# Shaping a nanobody against a methyltransferase

The target is a SAM-dependent methyltransferase from Actinomycetes: MVSAATERLGRYGSRVTYRLADMNERDWADRLGGPFDAVVSAMAIHNVEEPELIERVYGDIFGLLRPGGALLTMDLLFPASQGLAELYRRDPTRRHNWDVRVNPADAESHLRWLRRAGFSEVDCVWKDLELGLLWALRAA

Its binding site spans helices and loops, mixing nonpolar and charged side chains. The starting nanobody is: EVQLVESGGGLVQAGESLRLSCAASGSISSARLVGWYRQPPGKQREGVAAIIWGVETAYAESVKGRFAISKANAKNTVYLQMNSLRPEDTAVYYCKVIKDNKSYWGQGTQVTVSS

None of these binders has been made or tested; structures and binding effects alike are predictions. Numbering runs sequentially along each chain, and residues in the steps are the binder's unless marked as the target's. Each step alters the template, the best design so far.

## Step 1

Ala50 grazes target Val100, and Ser103 hydrogen-bonds to target Glu50. What do p.Ala50Tyr and p.Ser103Leu do?

Predicted binding is reduced. Tyr50 meets target Val100 and Val102, but Leu103 finds no steady partner, and the lost hydrogen bond may outweigh the added packing.

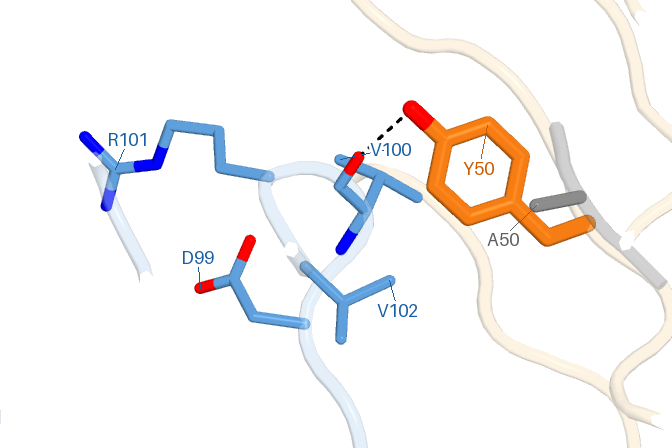
The p.Ala50Tyr change near target Val100 and Val102, with the old side chain gray, the new orange and target residues blue. Throughout, dashed lines are the polar contacts of just the one model drawn; a bond that most other predictions lack is treated as absent in the text.

## Step 2

Arg32 and Glu56 form salt bridges with target Asp106 and Arg94, respectively. Trp53 lies along target Phe78 to Gln82, and Asn101 hydrogen-bonds to target Ser109. How do p.Arg32Trp, p.Trp53Ser, p.Glu56His and p.Asn101Val fare?

Computed binding goes down sharply. Those bonds vanish and Ser53 reaches only target Phe78, so lost packing and lost charge pairing probably both contribute.

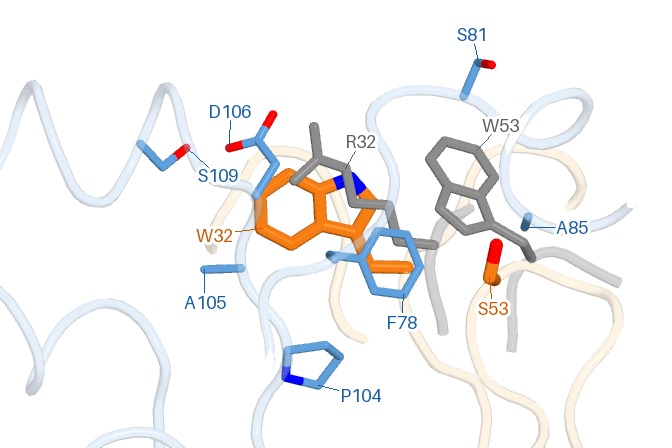
Changes p.Arg32Trp and p.Trp53Ser near target Phe78 and Asp106.

## Step 3

Ser29 skims target Gln82, Ile52 touches target Phe78, Trp98 and Val102, and Asn101 and Ser103 supply hydrogen bonds. What follows from p.Ser29Asp, p.Ile52Val, p.Asn101Ser and p.Ser103Val?

The predicted effect is negative. Val103 meets target Pro51, apparently too little to compensate as the hydrogen bonds disappear and the shorter Val52 misses target Val102.

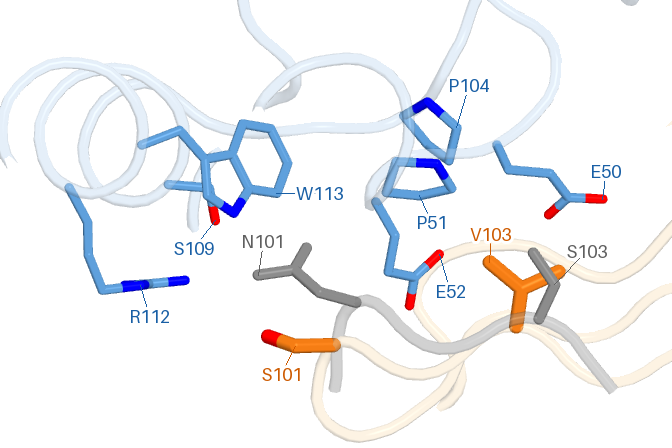
Changes p.Asn101Ser and p.Ser103Val near target Pro51 and Ser109.

## Step 4

Tyr59 brushes target Val100, while Ile52, Glu56 and Ser103 hold their original contacts. Do p.Ile52Leu, p.Glu56Phe, p.Tyr59Arg and p.Ser103Arg help?

This variant is expected to be a weaker binder. Phe56 rests against target Arg94 without pairing charges, Leu52 misses target Val102, and Arg103 only grazes target Glu50. Any of these could matter.

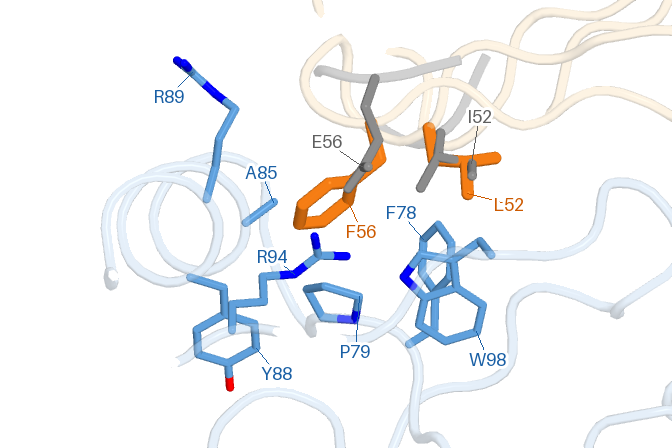
Changes p.Glu56Phe and p.Ile52Leu near target Phe78 and Arg94.

## Step 5

Besides their polar bonds, Glu56 touches target Arg89 and Trp98, and Asn101 touches target Trp113. What about p.Glu56Leu and p.Asn101Tyr?

They bring a predicted loss. Leu56 contacts target Ala85 and Arg89, while Tyr101 hardly engages. The missing salt bridge is a plausible cause.

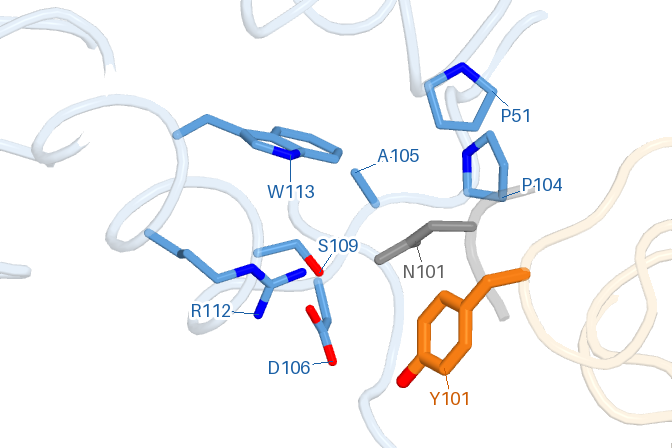
The p.Asn101Tyr change near target Ser109 and Trp113.

## Step 6

Ala50 and Tyr59 only skim target Val100; Asn101 and Ser103 bond to target Ser109 and Glu50. What happens with p.Ala50Val, p.Tyr59Met, p.Asn101His and p.Ser103Ala?

Predicted binding is improved, and all four changes enter the template. Val50 settles against target Val100, and Ala58 gains target Trp98. Met59, His101 and Ala103 make little contact, so better nonpolar packing may outweigh the lost hydrogen bonds.

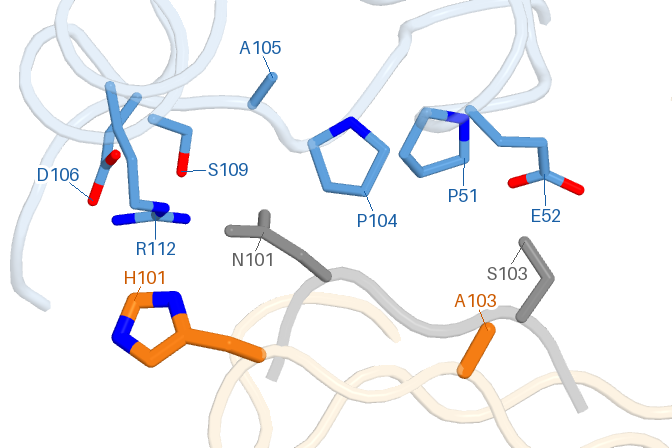
Changes p.Asn101His and p.Ser103Ala near target Pro51 and Ser109.

## Step 7

Arg32 pairs with target Asp106, and Ile52 touches target Phe78 and Trp98. Ile98 leans on target Pro104, which Leu33 grazes. How do p.Arg32Leu, p.Leu33Lys, p.Ile52Met and p.Ile98Gly fare?

The predicted loss is large. Lys33 hydrogen-bonds to the target backbone and Met52 keeps the aromatic contacts, but the salt bridge goes and Gly98 holds nothing steadily. Glycine may also loosen CDR3.

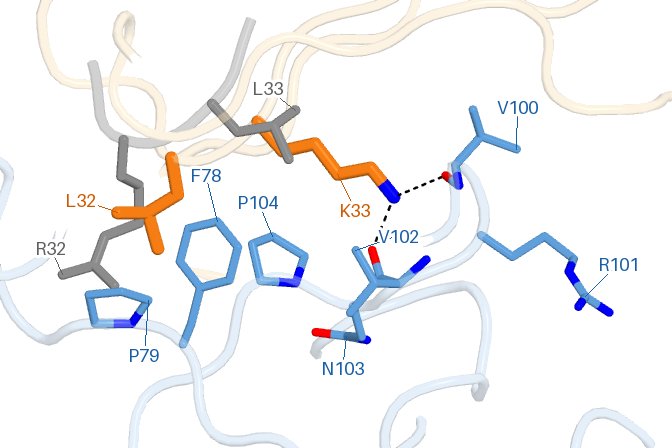
Changes p.Arg32Leu and p.Leu33Lys near target Val102 and Pro104.

## Step 8

Ser29 brushes target Gln82, Val50 meets target Val100, and Arg32 and Glu56 form salt bridges. What comes of p.Ser29Gln, p.Arg32Phe, p.Val50Tyr and p.Glu56Trp?

Computed binding goes down. Trp56 spreads widely and Tyr50 adds hydrogen bonds, yet the salt bridges go, Ile52 loses target Trp98 and Trp53 loses target Phe78. The new rings may displace their neighbors.

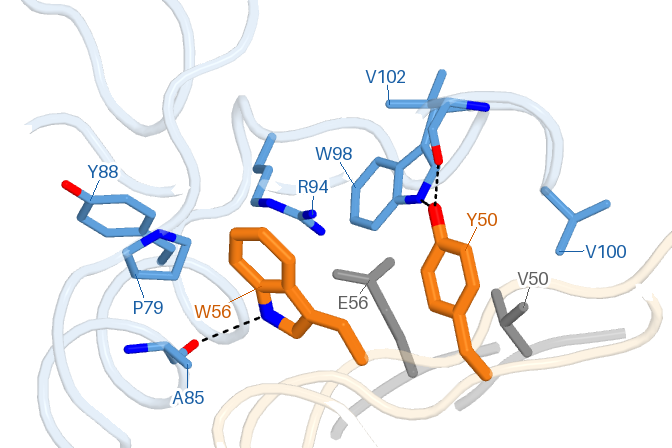
Changes p.Glu56Trp and p.Val50Tyr near target Trp98 and Val100.

## Step 9

Arg32 and Glu56 still pair with target Asp106 and Arg94, and Leu33 and Ile98 adjoin target Pro104. Do p.Arg32Lys, p.Leu33Ser, p.Glu56Phe and p.Ile98Val help?

Predicted binding is reduced. Lys32 bonds to the backbone of target Pro104, Val98 retains that proline, and Phe56 reaches target Tyr88. These contacts seemingly cannot offset the lost charge pairing.

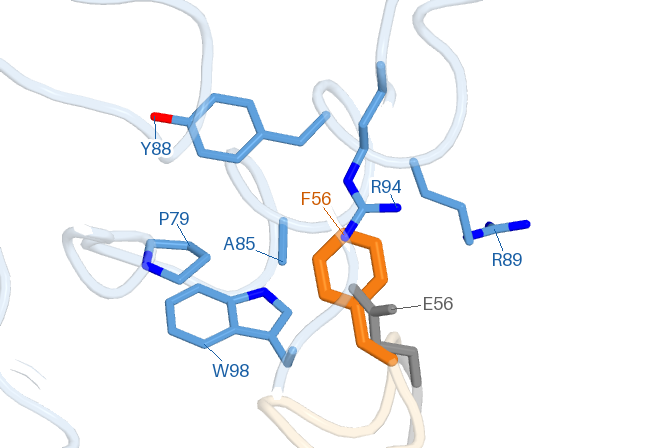
The p.Glu56Phe change near target Tyr88 and Arg94.

## Step 10

Ile52 sits against target Phe78 and Trp98, and Val55 against the target's helical Ala85, Glu86 and Arg89. What do p.Ile52Asn and p.Val55Trp do?

The predicted effect is strongly negative. Asn52 keeps only target Phe78, Trp55 scarcely meets the helix, and Trp53 loses its hydrogen bond to the backbone of target Pro79. Polarity at 52 and bulk at 55 may both unsettle CDR2.

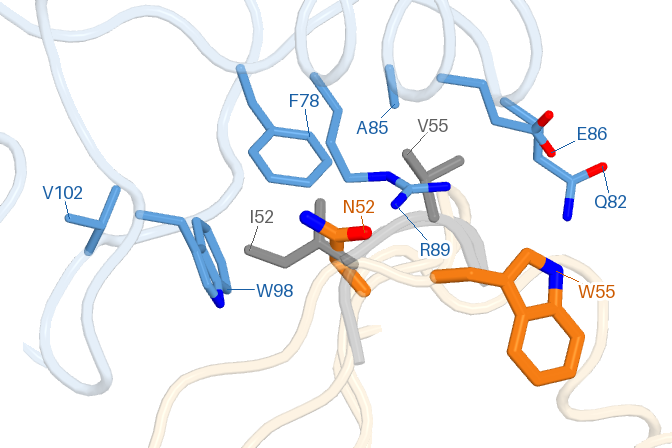
Changes p.Val55Trp and p.Ile52Asn near target Phe78 and Glu86.

## Step 11

Arg32 contacts target Phe78 and pairs with target Asp106; Ile98 touches target Pro104. What follows from p.Arg32Gln and p.Ile98Phe?

Computed binding goes up, and both changes join the template. Gln32 keeps target Phe78 without the salt bridge, Phe98 spans target Pro51 and Pro104, and Ile52 regains target Val102. Aromatic rings stack well against proline, a possible explanation, though neither change is tried alone.

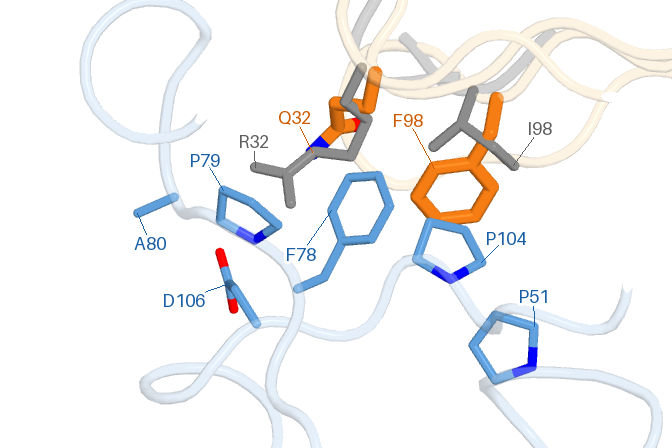
Changes p.Arg32Gln and p.Ile98Phe near target Pro51, Phe78 and Pro104.

## Step 12

Val50 touches target Val100, which Met59 skims. Trp53 lines target Phe78 to Gln82, and Glu56 pairs with target Arg94. What about p.Val50Leu, p.Trp53Phe, p.Glu56Ile and p.Met59Val?

This design is expected to be a much weaker binder. It cannot be placed reliably on the target, so contacts offer no explanation.

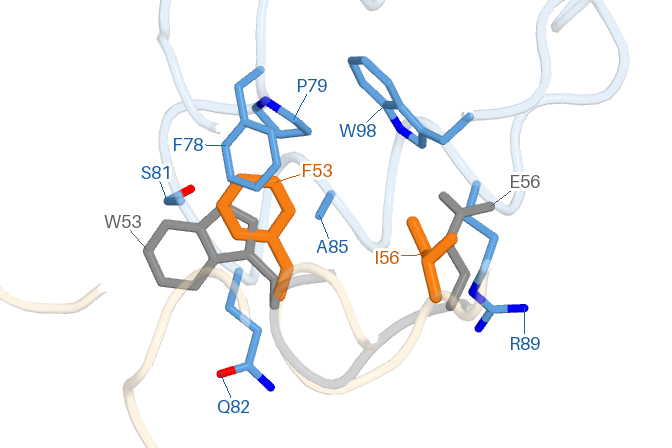
Changes p.Trp53Phe and p.Glu56Ile, laid onto the template's pose, near target Pro79 and Arg89.

## Step 13

Trp53 hydrogen-bonds to the backbone of target Pro79, and Phe98 covers target Pro51 and Pro104. What happens with p.Trp53Asn and p.Phe98Ile?

A large predicted loss follows. Ile98 still touches both prolines, while Asn53 gains a backbone hydrogen bond with target Gln82 but abandons target Pro79 to Ser81. Losing tryptophan's broad ring probably matters, though the reversal at 98 may too.

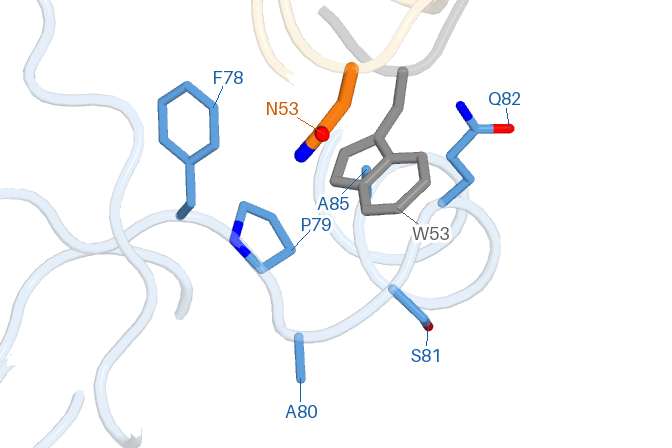
The p.Trp53Asn change near target Pro79 and Gln82.

## Step 14

Ser29 grazes target Gln82, Leu33 touches target Phe78 and Pro104, Val50 meets target Val100, and Glu56 pairs with target Arg94. How do p.Ser29Glu, p.Leu33Tyr, p.Val50Ile and p.Glu56Asp fare?

The predicted effect is negative. Asp56 forms salt bridges with target Arg89 and Arg94, and Ile50 gains target Val102 as Ile52 loses it. The contacts do not clearly explain this result.

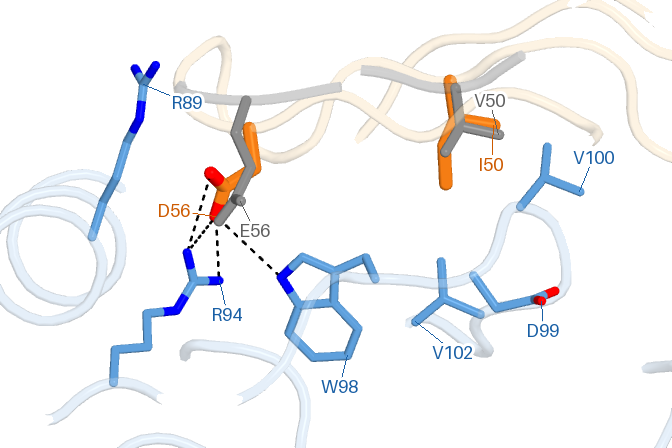
Changes p.Glu56Asp and p.Val50Ile near target Arg89, Arg94 and Val102.

## Step 15

Leu33 and Ile52 share target Phe78, Glu56 pairs with target Arg94, and Ala58 touches target Trp98 and Val100. What comes of p.Leu33Tyr, p.Ile52Tyr, p.Glu56Gln and p.Ala58Val?

Predicted binding is greatly reduced. Tyr52 adds hydrogen bonds to the target backbone, but Tyr33 misses target Phe78, and Gln56 offers target Arg94 only a hydrogen bond. Crowding and the lost charge may be responsible.

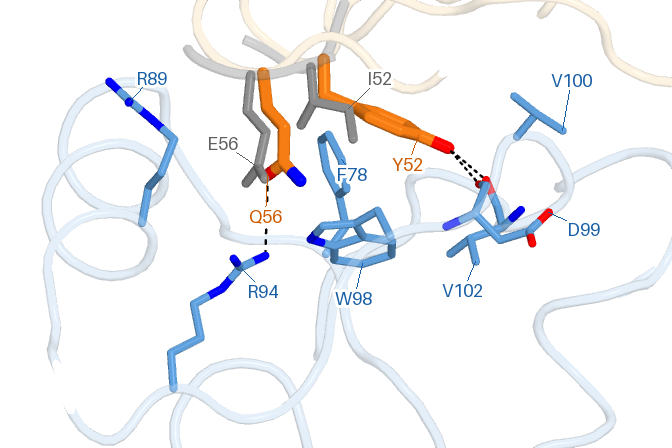
Changes p.Ile52Tyr and p.Glu56Gln near target Phe78 and Arg94.

## The resulting design

The best design overall combines steps 6 and 11: EVQLVESGGGLVQAGESLRLSCAASGSISSAQLVGWYRQPPGKQREGVAVIIWGVETAMAESVKGRFAISKANAKNTVYLQMNSLRPEDTAVYYCKVFKDHKAYWGQGTQVTVSS

It carries p.Arg32Gln, p.Ala50Val, p.Tyr59Met, p.Ile98Phe, p.Asn101His and p.Ser103Ala. Its interface is modelled with confidence, and it is expected to be a stronger binder than the starting nanobody.

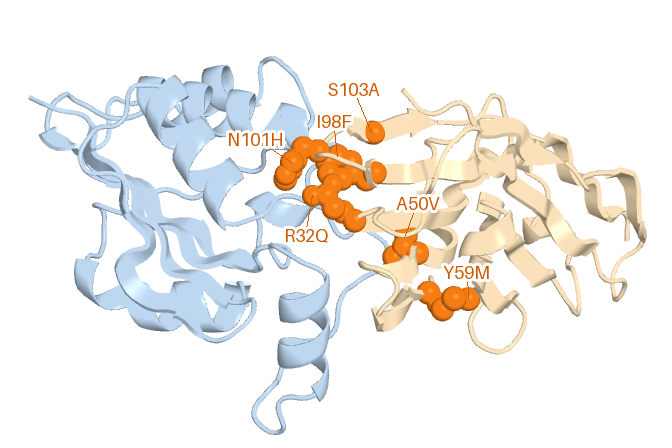
The final complex, with the target pale blue, the binder pale orange and side chains that differ from the start as orange spheres.

What does this target want? Changes always come in groups here, so preferences at single positions are inferences. The predictions favor a largely nonpolar CDR2: broad, aromatic Trp53 along target Phe78 to Gln82, Ile52 against target Phe78 and Trp98, and compact Val50 and Val55 against target Val100 and the helix, respectively. Beside these they favor Glu56, paired with target Arg94; even aspartate there accompanies a predicted loss.

Elsewhere, the favored design sets Gln32 and Leu33 against target Phe78, lays Phe98 across target Pro51 and Pro104, and pairs Lys96 with target Glu50. The salt bridge from 32 and the hydrogen bonds from 101 and 103 appear dispensable. The predictions argue against shrinking Trp53, replacing Ile52, neutralizing Glu56 or exceeding valine's size at 50 or 55, even when the replacement makes new contacts.